Side-chain changes in a minibinder against FabZ

An arginine stands out at this site, offering a positive charge on a target strand whose backbone is open to pairing with a binder. The target is FabZ, the 3-hydroxyacyl-[acyl-carrier-protein] dehydratase, from a Deltaproteobacteria bacterium, and the minibinder has 73 residues. All structures and binding outcomes here are computed, and none has been measured.

Target sequence: MSSAALRGAVNRFPRLPHGAPFLLLDQVLEIEERRGAFLKLVSAADPCVGRDGLLPAAFVLEALAQAGGALVAAQHGKLPATGYLAAVDEFRVHGEVRVGDALRVEVEVVRVFASAVLLRGRALVDGTLRAEGRFTLALPR

Starting binder: GVRVEIDPDPEFPRIELTVTRDGRVFTATLNWDVAEDTAKITSAEPVPESTHLILRLMLILEREFPRFRREPQ

Folding the sequences together gives this model.
């Protein structure tokens, strides 16, 4: 029995009371070997949207992480179903994301390690950058 | 239990989130460089729970430091 199977069992630990629902990516726009682009339609029905009509930057970050996981899974199997966000570097918010926006979520693999993937991400509305950063997805062993 | 420690340094604010559940301790730290307007977040251990800790740190940053999310559009 591999370390990956043991890690899978650990992934069943009770989650923290706060968690992101899986509703963030609506469509795949592009998938290439090291890059991917995805769409999130920000709607009033989105449970992540606050009463002020804004999608918090935390959930923009989650969308980037989900996009990264989807890109890696498409090329190399076993992610993001078992991967998780371990680090964020240089995360910047350039503007608000609100109900009515079509958020383009772009990710690129920077480097692949045995137990992790480093990615770069950008979130845009109508070609205008709303957030960006680098992040690390940890791979279960 | 949930513990939040905030260092409100005007240039380099820091937020540390520690969650204890079922005898296990999960810790993640956010550092904000106000001049560069960038956030850096690391977890002490890369486990499934670290995703939730990182997202929670971002929500705390947005709540406690409204300036972070008020950059001109």
């Amino acid at each position: 029995m591999s370390s990956a199977a043991l890690r899978g069992a650990v992934n069943r630990f009770p989650r923290l009371p706060h968690g992101a629902p899986f509703l963030l990516l609506d469509q795949v726009l592009e998938i290439e070997e090291r890059r991917g682009a995805f769409l999130k339609l920000v709607s009033a029905a989105d449970p992540c949207v606050g009463r002020d009509g804004l999608l918090p930057a935390a959930f923009v970050l989650e969308a980037l992480a989900q996009a990264g996981g989807a890109l890696v899974a498409a090329q190399h199997g076993k992610l993001p179903a078992t991967g998780y966000l371990a680090a964020v570097d240089e995360f910047r918010v350039h503007g608000e994301v609100r109900v009515g926006d079509a958020l383009r979520v772009e990710v690129e693999v920077v480097r692949v390690f045995a137990s992790a993937v480093l990615l770069r991400g950008r979130a845009l509305v109508d070609g205008t950058l709303r957030a960006e950063g680098r992040f690390t997805l940890a791979l279960p062993r | 239990g949930v513990r939040v420690e905030i260092d409100p340094d005007p240039e380099f604010p820091r937020i540390e989130l520690t969650v204890t559940r079922d005898g296990r301790v999960f810790t993640a730290t956010l550092n904000w460089d106000v001049a560069e307007d960038t956030a850096k977040i690391t977890s002490a251990e890369p486990v499934p729970e670290s995703t939730h800790l990182i997202l929670r740190l971002m929500l705390i940053l947005e709540r406690e430091f409204p300036r972070f999310r008020r950059e001109p559009q």

At the start, the binder's fourth strand pairs with target Val88 and Phe91, and its helix lies across target Pro56 to Glu62 and Leu85. Each variant is compared with the parent, meaning the best design so far.

The first variant combines Arg21→Trp, in the binder's second strand, with Val47→Trp, in the loop before its helix. Arg21 has no lasting target contact, and Val47 grazes target Tyr84. Per the model, the pair probably impairs recognition severely. No reliable bound structure emerges, so contacts cannot show which tryptophan is responsible. The parent stays.

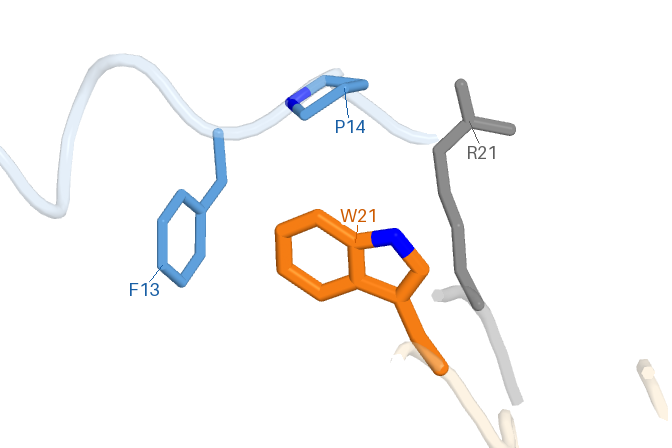
Arg21→Trp overlaid on the parent's pose near target Phe13 and Pro14, with the old side chain gray, the new one orange and target residues blue. Dashes in these pictures mark polar contacts in a single prediction; the text goes by what most predictions agree on, which may be fewer bonds.

Ser50→Asn and Leu59→Arg both alter the binder helix. Ser50 hydrogen-bonds to the backbone of target Leu85, and Leu59 rests on target Pro56 and Ala58. The predicted outcome is a greatly destabilized complex, and neither change is kept. The binder cannot be placed with confidence. A long, charged arginine may suit that small nonpolar patch poorly, though Asn50 could also contribute.

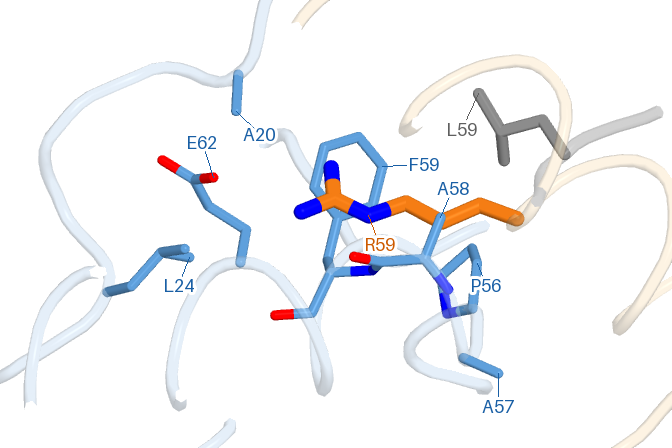
Leu59→Arg overlaid on the parent's pose, with target Pro56, Ala57, Ala58 and Phe59.

Leu59→Ser shortens that same side chain over target Pro56 and Ala58, while Glu71→Pro replaces a binder tail residue that brushes target His94. This variant is expected to bind more tightly than the parent, and it becomes the new parent. Ser59 only skims target Ala58, Pro71 skims target Val93, and binder Met58 loses its contact with target Ala57. These contacts do not explain the gain, and neither change can be credited alone.

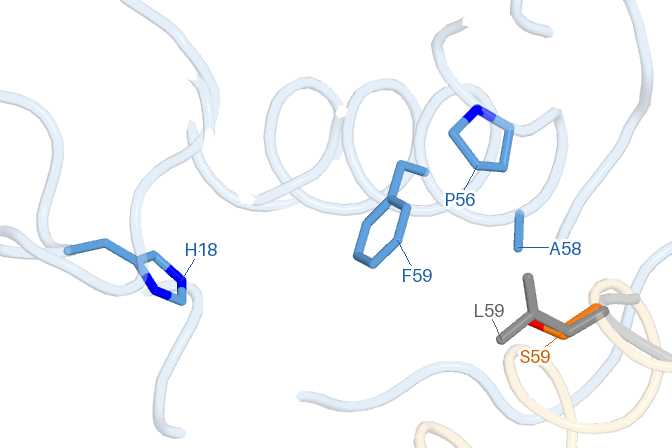
Leu59→Ser beside target His18, Pro56, Ala58 and Phe59.

Asp37→Pro, in the pairing strand, comes with Arg69→Met in the tail. Asp37 lightly touches target Phe91, Arg92 and Val93, as Arg69 does target Asp52, Leu54, Val93 and Glu96. Our model suggests that the pair strongly hinders recognition, so it is dropped. Met69 settles on target Ala57 and Val93, but the binder shifts, losing the backbone hydrogen bond from its Glu36 to target Arg92 and the packing of its Ile41 on target Val88. Proline may distort the start of the strand, or methionine may draw the tail out of place.

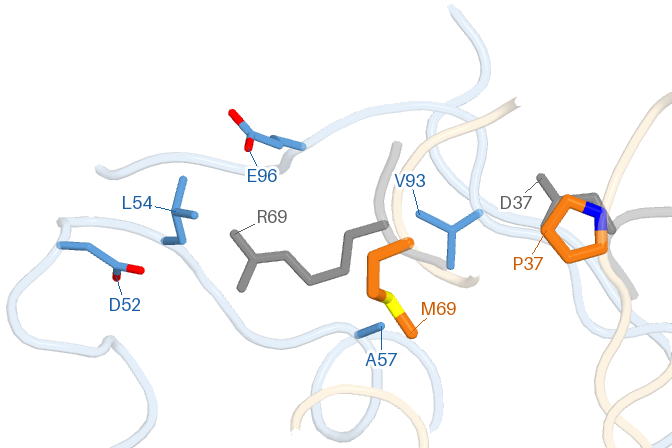
Arg69→Met and Asp37→Pro with target Asp52, Leu54, Ala57, Val93 and Glu96.

Val47→Trp is next paired with Pro71→Tyr, at binder positions in marginal contact with target Tyr84 and Val93, respectively. Our calculations indicate that these changes heavily disfavor complex formation, and the parent stands. There is no dependable pose to inspect. Both variants carrying Trp47 fare badly, which hints at crowding in the loop without isolating it.

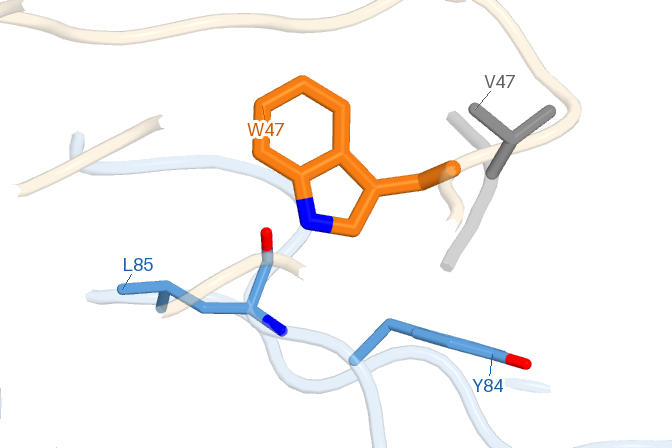
Val47→Trp beside target Tyr84 and Leu85.

Glu62→Trp is a single change in the binder helix. The glutamate lies against target Pro56 and Ala57 and hydrogen-bonds to the backbone of target Ala57 and Ala58. It would seem that tryptophan leaves predicted affinity far lower, and it is not kept. Trp62 contacts target Ala57 and Val93 in a shifted pose, and binder Ser43 gains a backbone bond with target Ala86. The carboxylate probably caps exposed backbone NH groups at the start of a target helix, which an indole cannot do.

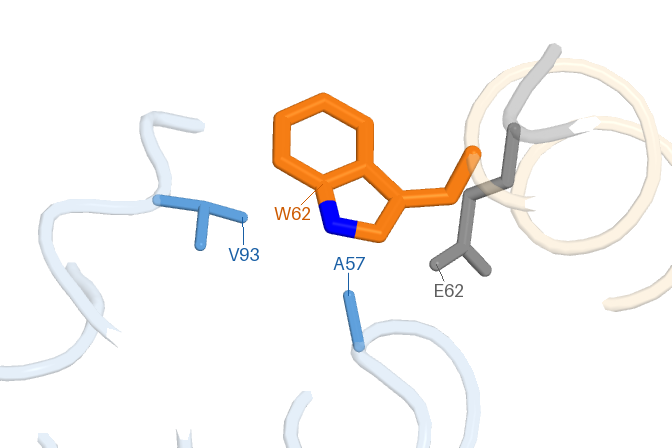
Glu62→Trp with target Ala57 and Val93, the parent overlaid on the new pose.

Glu36→Asp removes one methylene from a binder loop residue that holds target Arg92 through a salt bridge and a backbone hydrogen bond. Per the model, this probably impairs recognition by a wide margin, so Glu36 stays. The variant has no trustworthy placement. Since the charge is unchanged, the likely cause is shorter reach or aspartate's different backbone preferences.

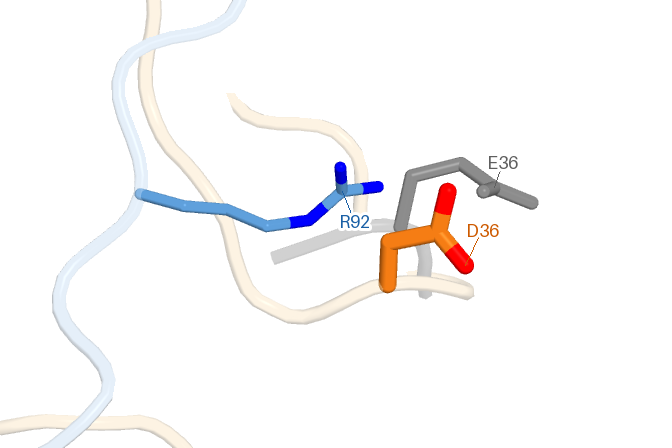
Glu36→Asp overlaid on the parent's pose beside target Arg92.

Thr38→Tyr and Ala39→Phe put two rings on the pairing strand. Thr38 lies against target Glu90 and Arg92, and Ala39 makes backbone bonds with target Glu90 and Phe91. The computed outcome is a much less stable complex, and the parent is retained. No convincing pose is found. One or both rings may keep the strands too far apart to pair.

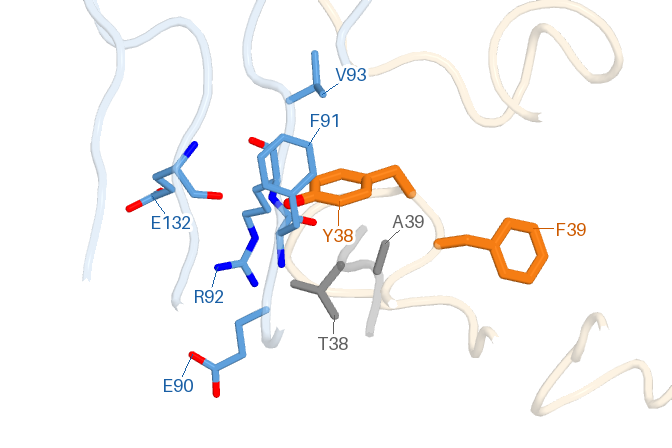
Thr38→Tyr and Ala39→Phe overlaid on the parent's pose, with target Glu90, Phe91, Arg92 and Val93.

Ala39→Gly takes just the methyl group from that binder residue, opposite target Glu90 and Phe91. The variant should, by prediction, bind far less tightly than the parent, and it is set aside. Gly39 keeps both backbone bonds, but the pose moves. Binder Trp32 and Thr38 gain contacts with target Phe91, while binder Phe68 comes off target Phe91 and Val93. Glycine's flexibility may loosen the strand and unsettle the nonpolar packing beside it.

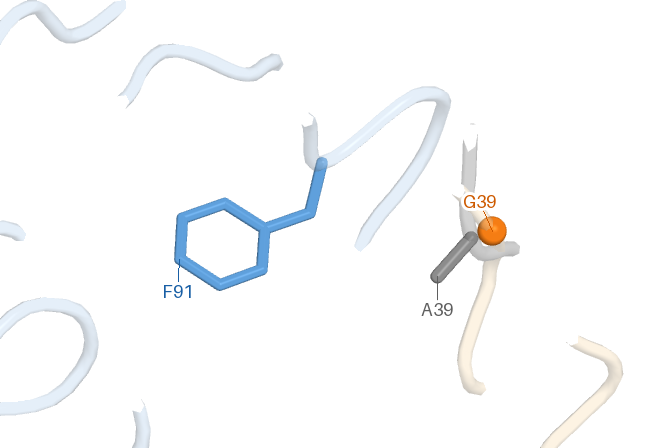
Ala39→Gly beside target Phe91.

Val47→Leu and Leu55→Val lengthen one binder side chain and shorten another. Val47 grazes target Tyr84, while Leu55, in the helix, presses on target Leu61 and Glu62. Our model suggests that the exchange greatly hinders recognition, and the parent stays. Leu47 still only grazes Tyr84, and Val55 meets target Ala58 and Glu62 but misses Leu61. Valine's shorter reach and poorer fit in helices are plausible causes, though Leu47 may share the blame.

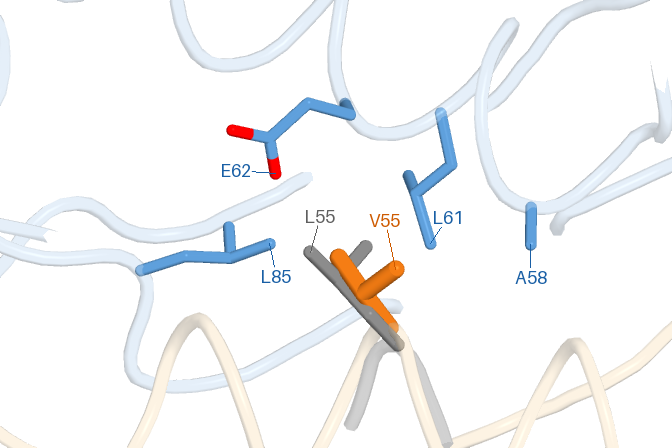
Leu55→Val among target Ala58, Leu61, Glu62 and Leu85.

Val47→Leu, at the edge of target Tyr84, now accompanies Glu62→Gln, which neutralizes the binder glutamate bonded to the backbone of target Ala57 and Ala58. Our calculations indicate that this pair sharply disfavors complex formation, so it is discarded. The binder's position is uncertain. An amide would probably cap the target helix less well than a carboxylate, but every variant that alters Val47 also fares badly, so the cause remains open.

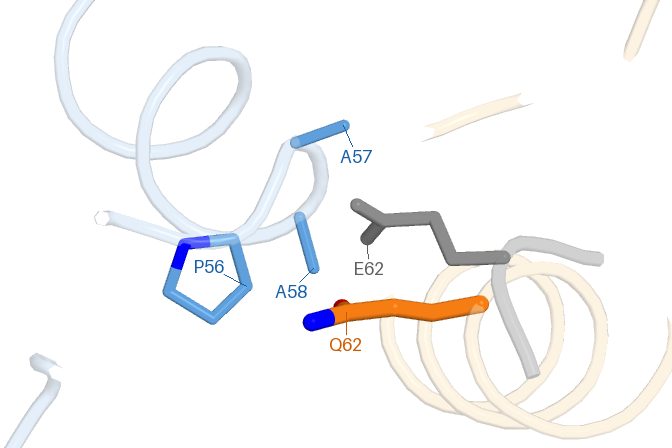
Glu62→Gln beside target Pro56, Ala57 and Ala58.

Asp37→Asn neutralizes a binder strand residue in faint contact with target Phe91, Arg92 and Val93. The change appears to leave predicted affinity higher, and it is carried forward. Asn37 hydrogen-bonds to the backbone of target Val93. Binder Thr38 trades packing on target Arg92 for a hydrogen bond, and binder Met58 regains target Ala57, although binder Ala39 loses its bond to target Glu90. Unlike aspartate, asparagine can donate a hydrogen bond to a backbone carbonyl, which likely accounts for the gain.

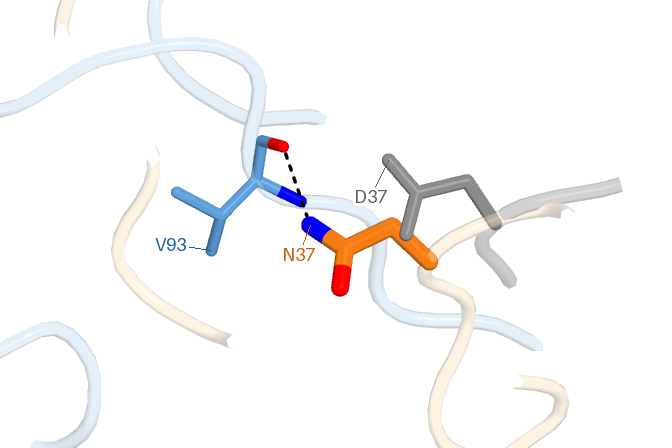
Asp37→Asn beside target Val93.

Ser43→Pro, late in the pairing strand, comes with His52→Glu in the helix. Ser43 brushes target Ala86, and His52 rests on target Pro17. Per the model, the pair probably enhances recognition, and both changes enter the parent. Pro43 and binder Pro46 now sit against target Ala86, Glu52 keeps the Pro17 contact, and binder Ile54 moves from target Ala86 to Val88. Proline may add a rigid nonpolar surface over the small alanine, but its effect cannot be separated from that of Glu52.

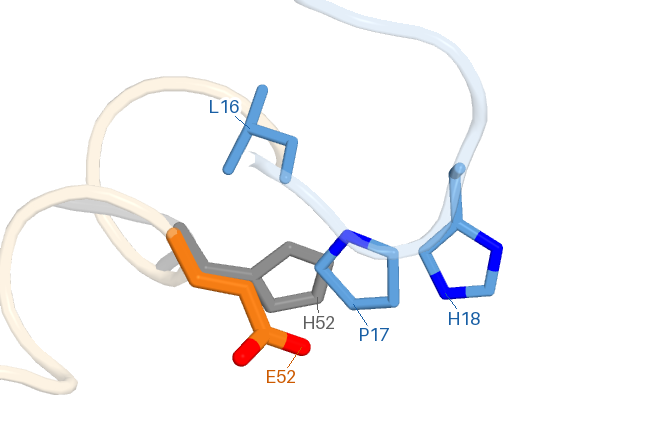
His52→Glu with target Leu16, Pro17 and His18.

Arg21→Met alters a binder residue with no persistent target contact, and Ser50→Thr one that now only skims target Tyr84, Leu85 and Ala86. The predicted outcome is a complex of about the same stability, so the parent is kept. Met21 makes no lasting contact either. Thr50 packs against target Tyr84 and Ala86, and binder Pro43 gains target Ala87, but binder Leu55 loses target Leu16 and Leu61. The gains and losses may cancel.

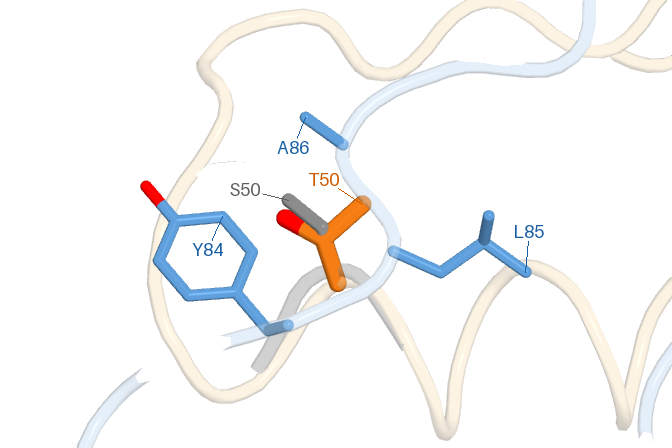
Ser50→Thr beside target Tyr84, Leu85 and Ala86.

Thr38→Ile replaces a binder strand residue that lies on target Glu90 and Arg92 and hydrogen-bonds to the latter. The variant is expected to bind about as well as the parent, which stays. Ile38 keeps the packing without the hydrogen bond, and binder Pro71 slips off target Val93. A compact, β-branched shape seems to matter more here than the hydroxyl.

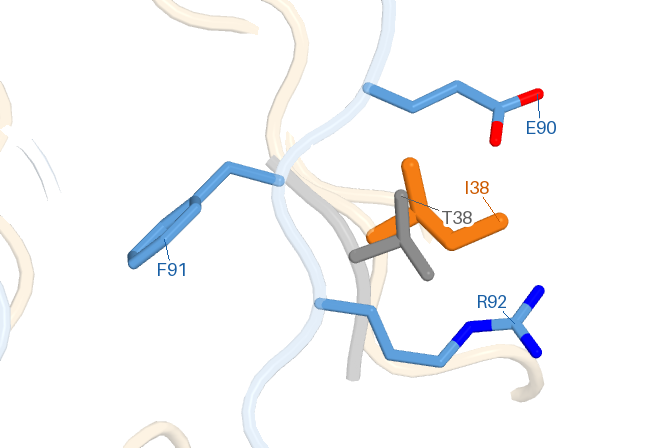
Thr38→Ile with target Glu90, Phe91 and Arg92.

Glu62→Trp is combined with Arg69→Ile. Binder Glu62 still bonds to the backbone of target Ala57 and Ala58, while Arg69 now forms a salt bridge with target Asp52 and leans on target Leu54. Our model suggests that the pair hinders recognition, and it is not adopted. Trp62 spreads over target Leu54 through Ala57, and Ile69 just reaches target Val93 and Glu96. Binder Glu36 loses its salt bridge to target Arg92, and binder Pro46 and Pro71 lose packing. The added nonpolar surface apparently does not repay the lost polar bonds.

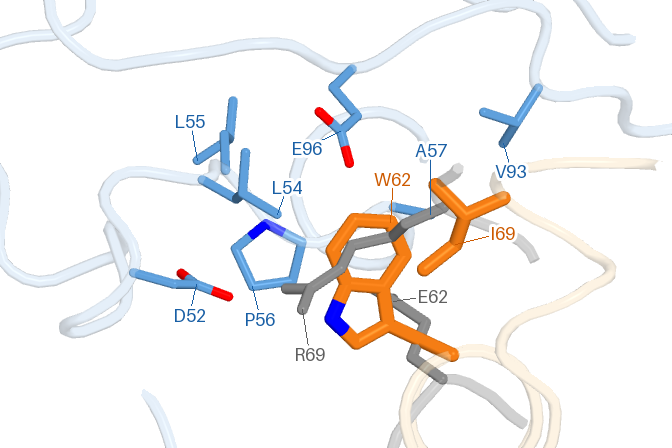
Glu62→Trp and Arg69→Ile with target Asp52, Leu54 through Ala57, Val93 and Glu96.

The best design overall carries Asp37→Asn, Ser43→Pro, His52→Glu, Leu59→Ser and Glu71→Pro. It is predicted to bind far better than the start, with a confidently modelled interface.

Final binder: GVRVEIDPDPEFPRIELTVTRDGRVFTATLNWDVAENTAKITPAEPVPESTELILRLMSILEREFPRFRRPPQ

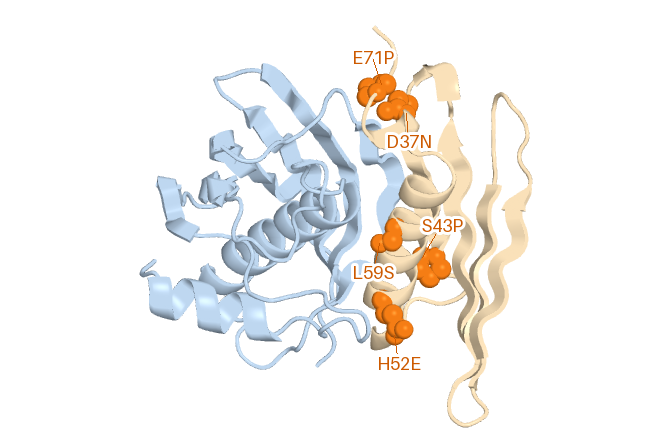
The whole final complex, with the target pale blue, the binder pale orange and side chains that differ from the start as orange spheres.

The predictions favor a binder that pairs a strand with the target, joining the backbones of binder Asn37, Ala39 and Ile41 to target Val93, Phe91 and Val88. Along this stretch of the binder they prefer glutamate at 36 to reach target Arg92, asparagine over aspartate at 37, threonine or isoleucine at 38, and alanine at 39.

In the binder helix, they favor glutamate at 62 for the backbone of target Ala57 and Ala58. Nonpolar binder residues Ile54, Leu55 and Met58, joined by Phe68 from the tail, cover target Leu85, Leu61, Phe91 and Val93. Binder Arg69 and Arg70 meet target Asp52 and Glu96 in the final model, though neither is tested alone. Binder Pro43 with Glu52, and Ser59 with Pro71, are supported only as pairs.

The clearest things to avoid in the binder are aspartate at 36, glycine at 39 and tryptophan at 62. Combined changes also cast doubt on larger residues at 47, aromatic rings at 38 and 39, proline at 37, valine at 55, arginine at 59 and glutamine at 62. On this surface, the predictions favor well-placed polar groups and compact nonpolar side chains over added bulk.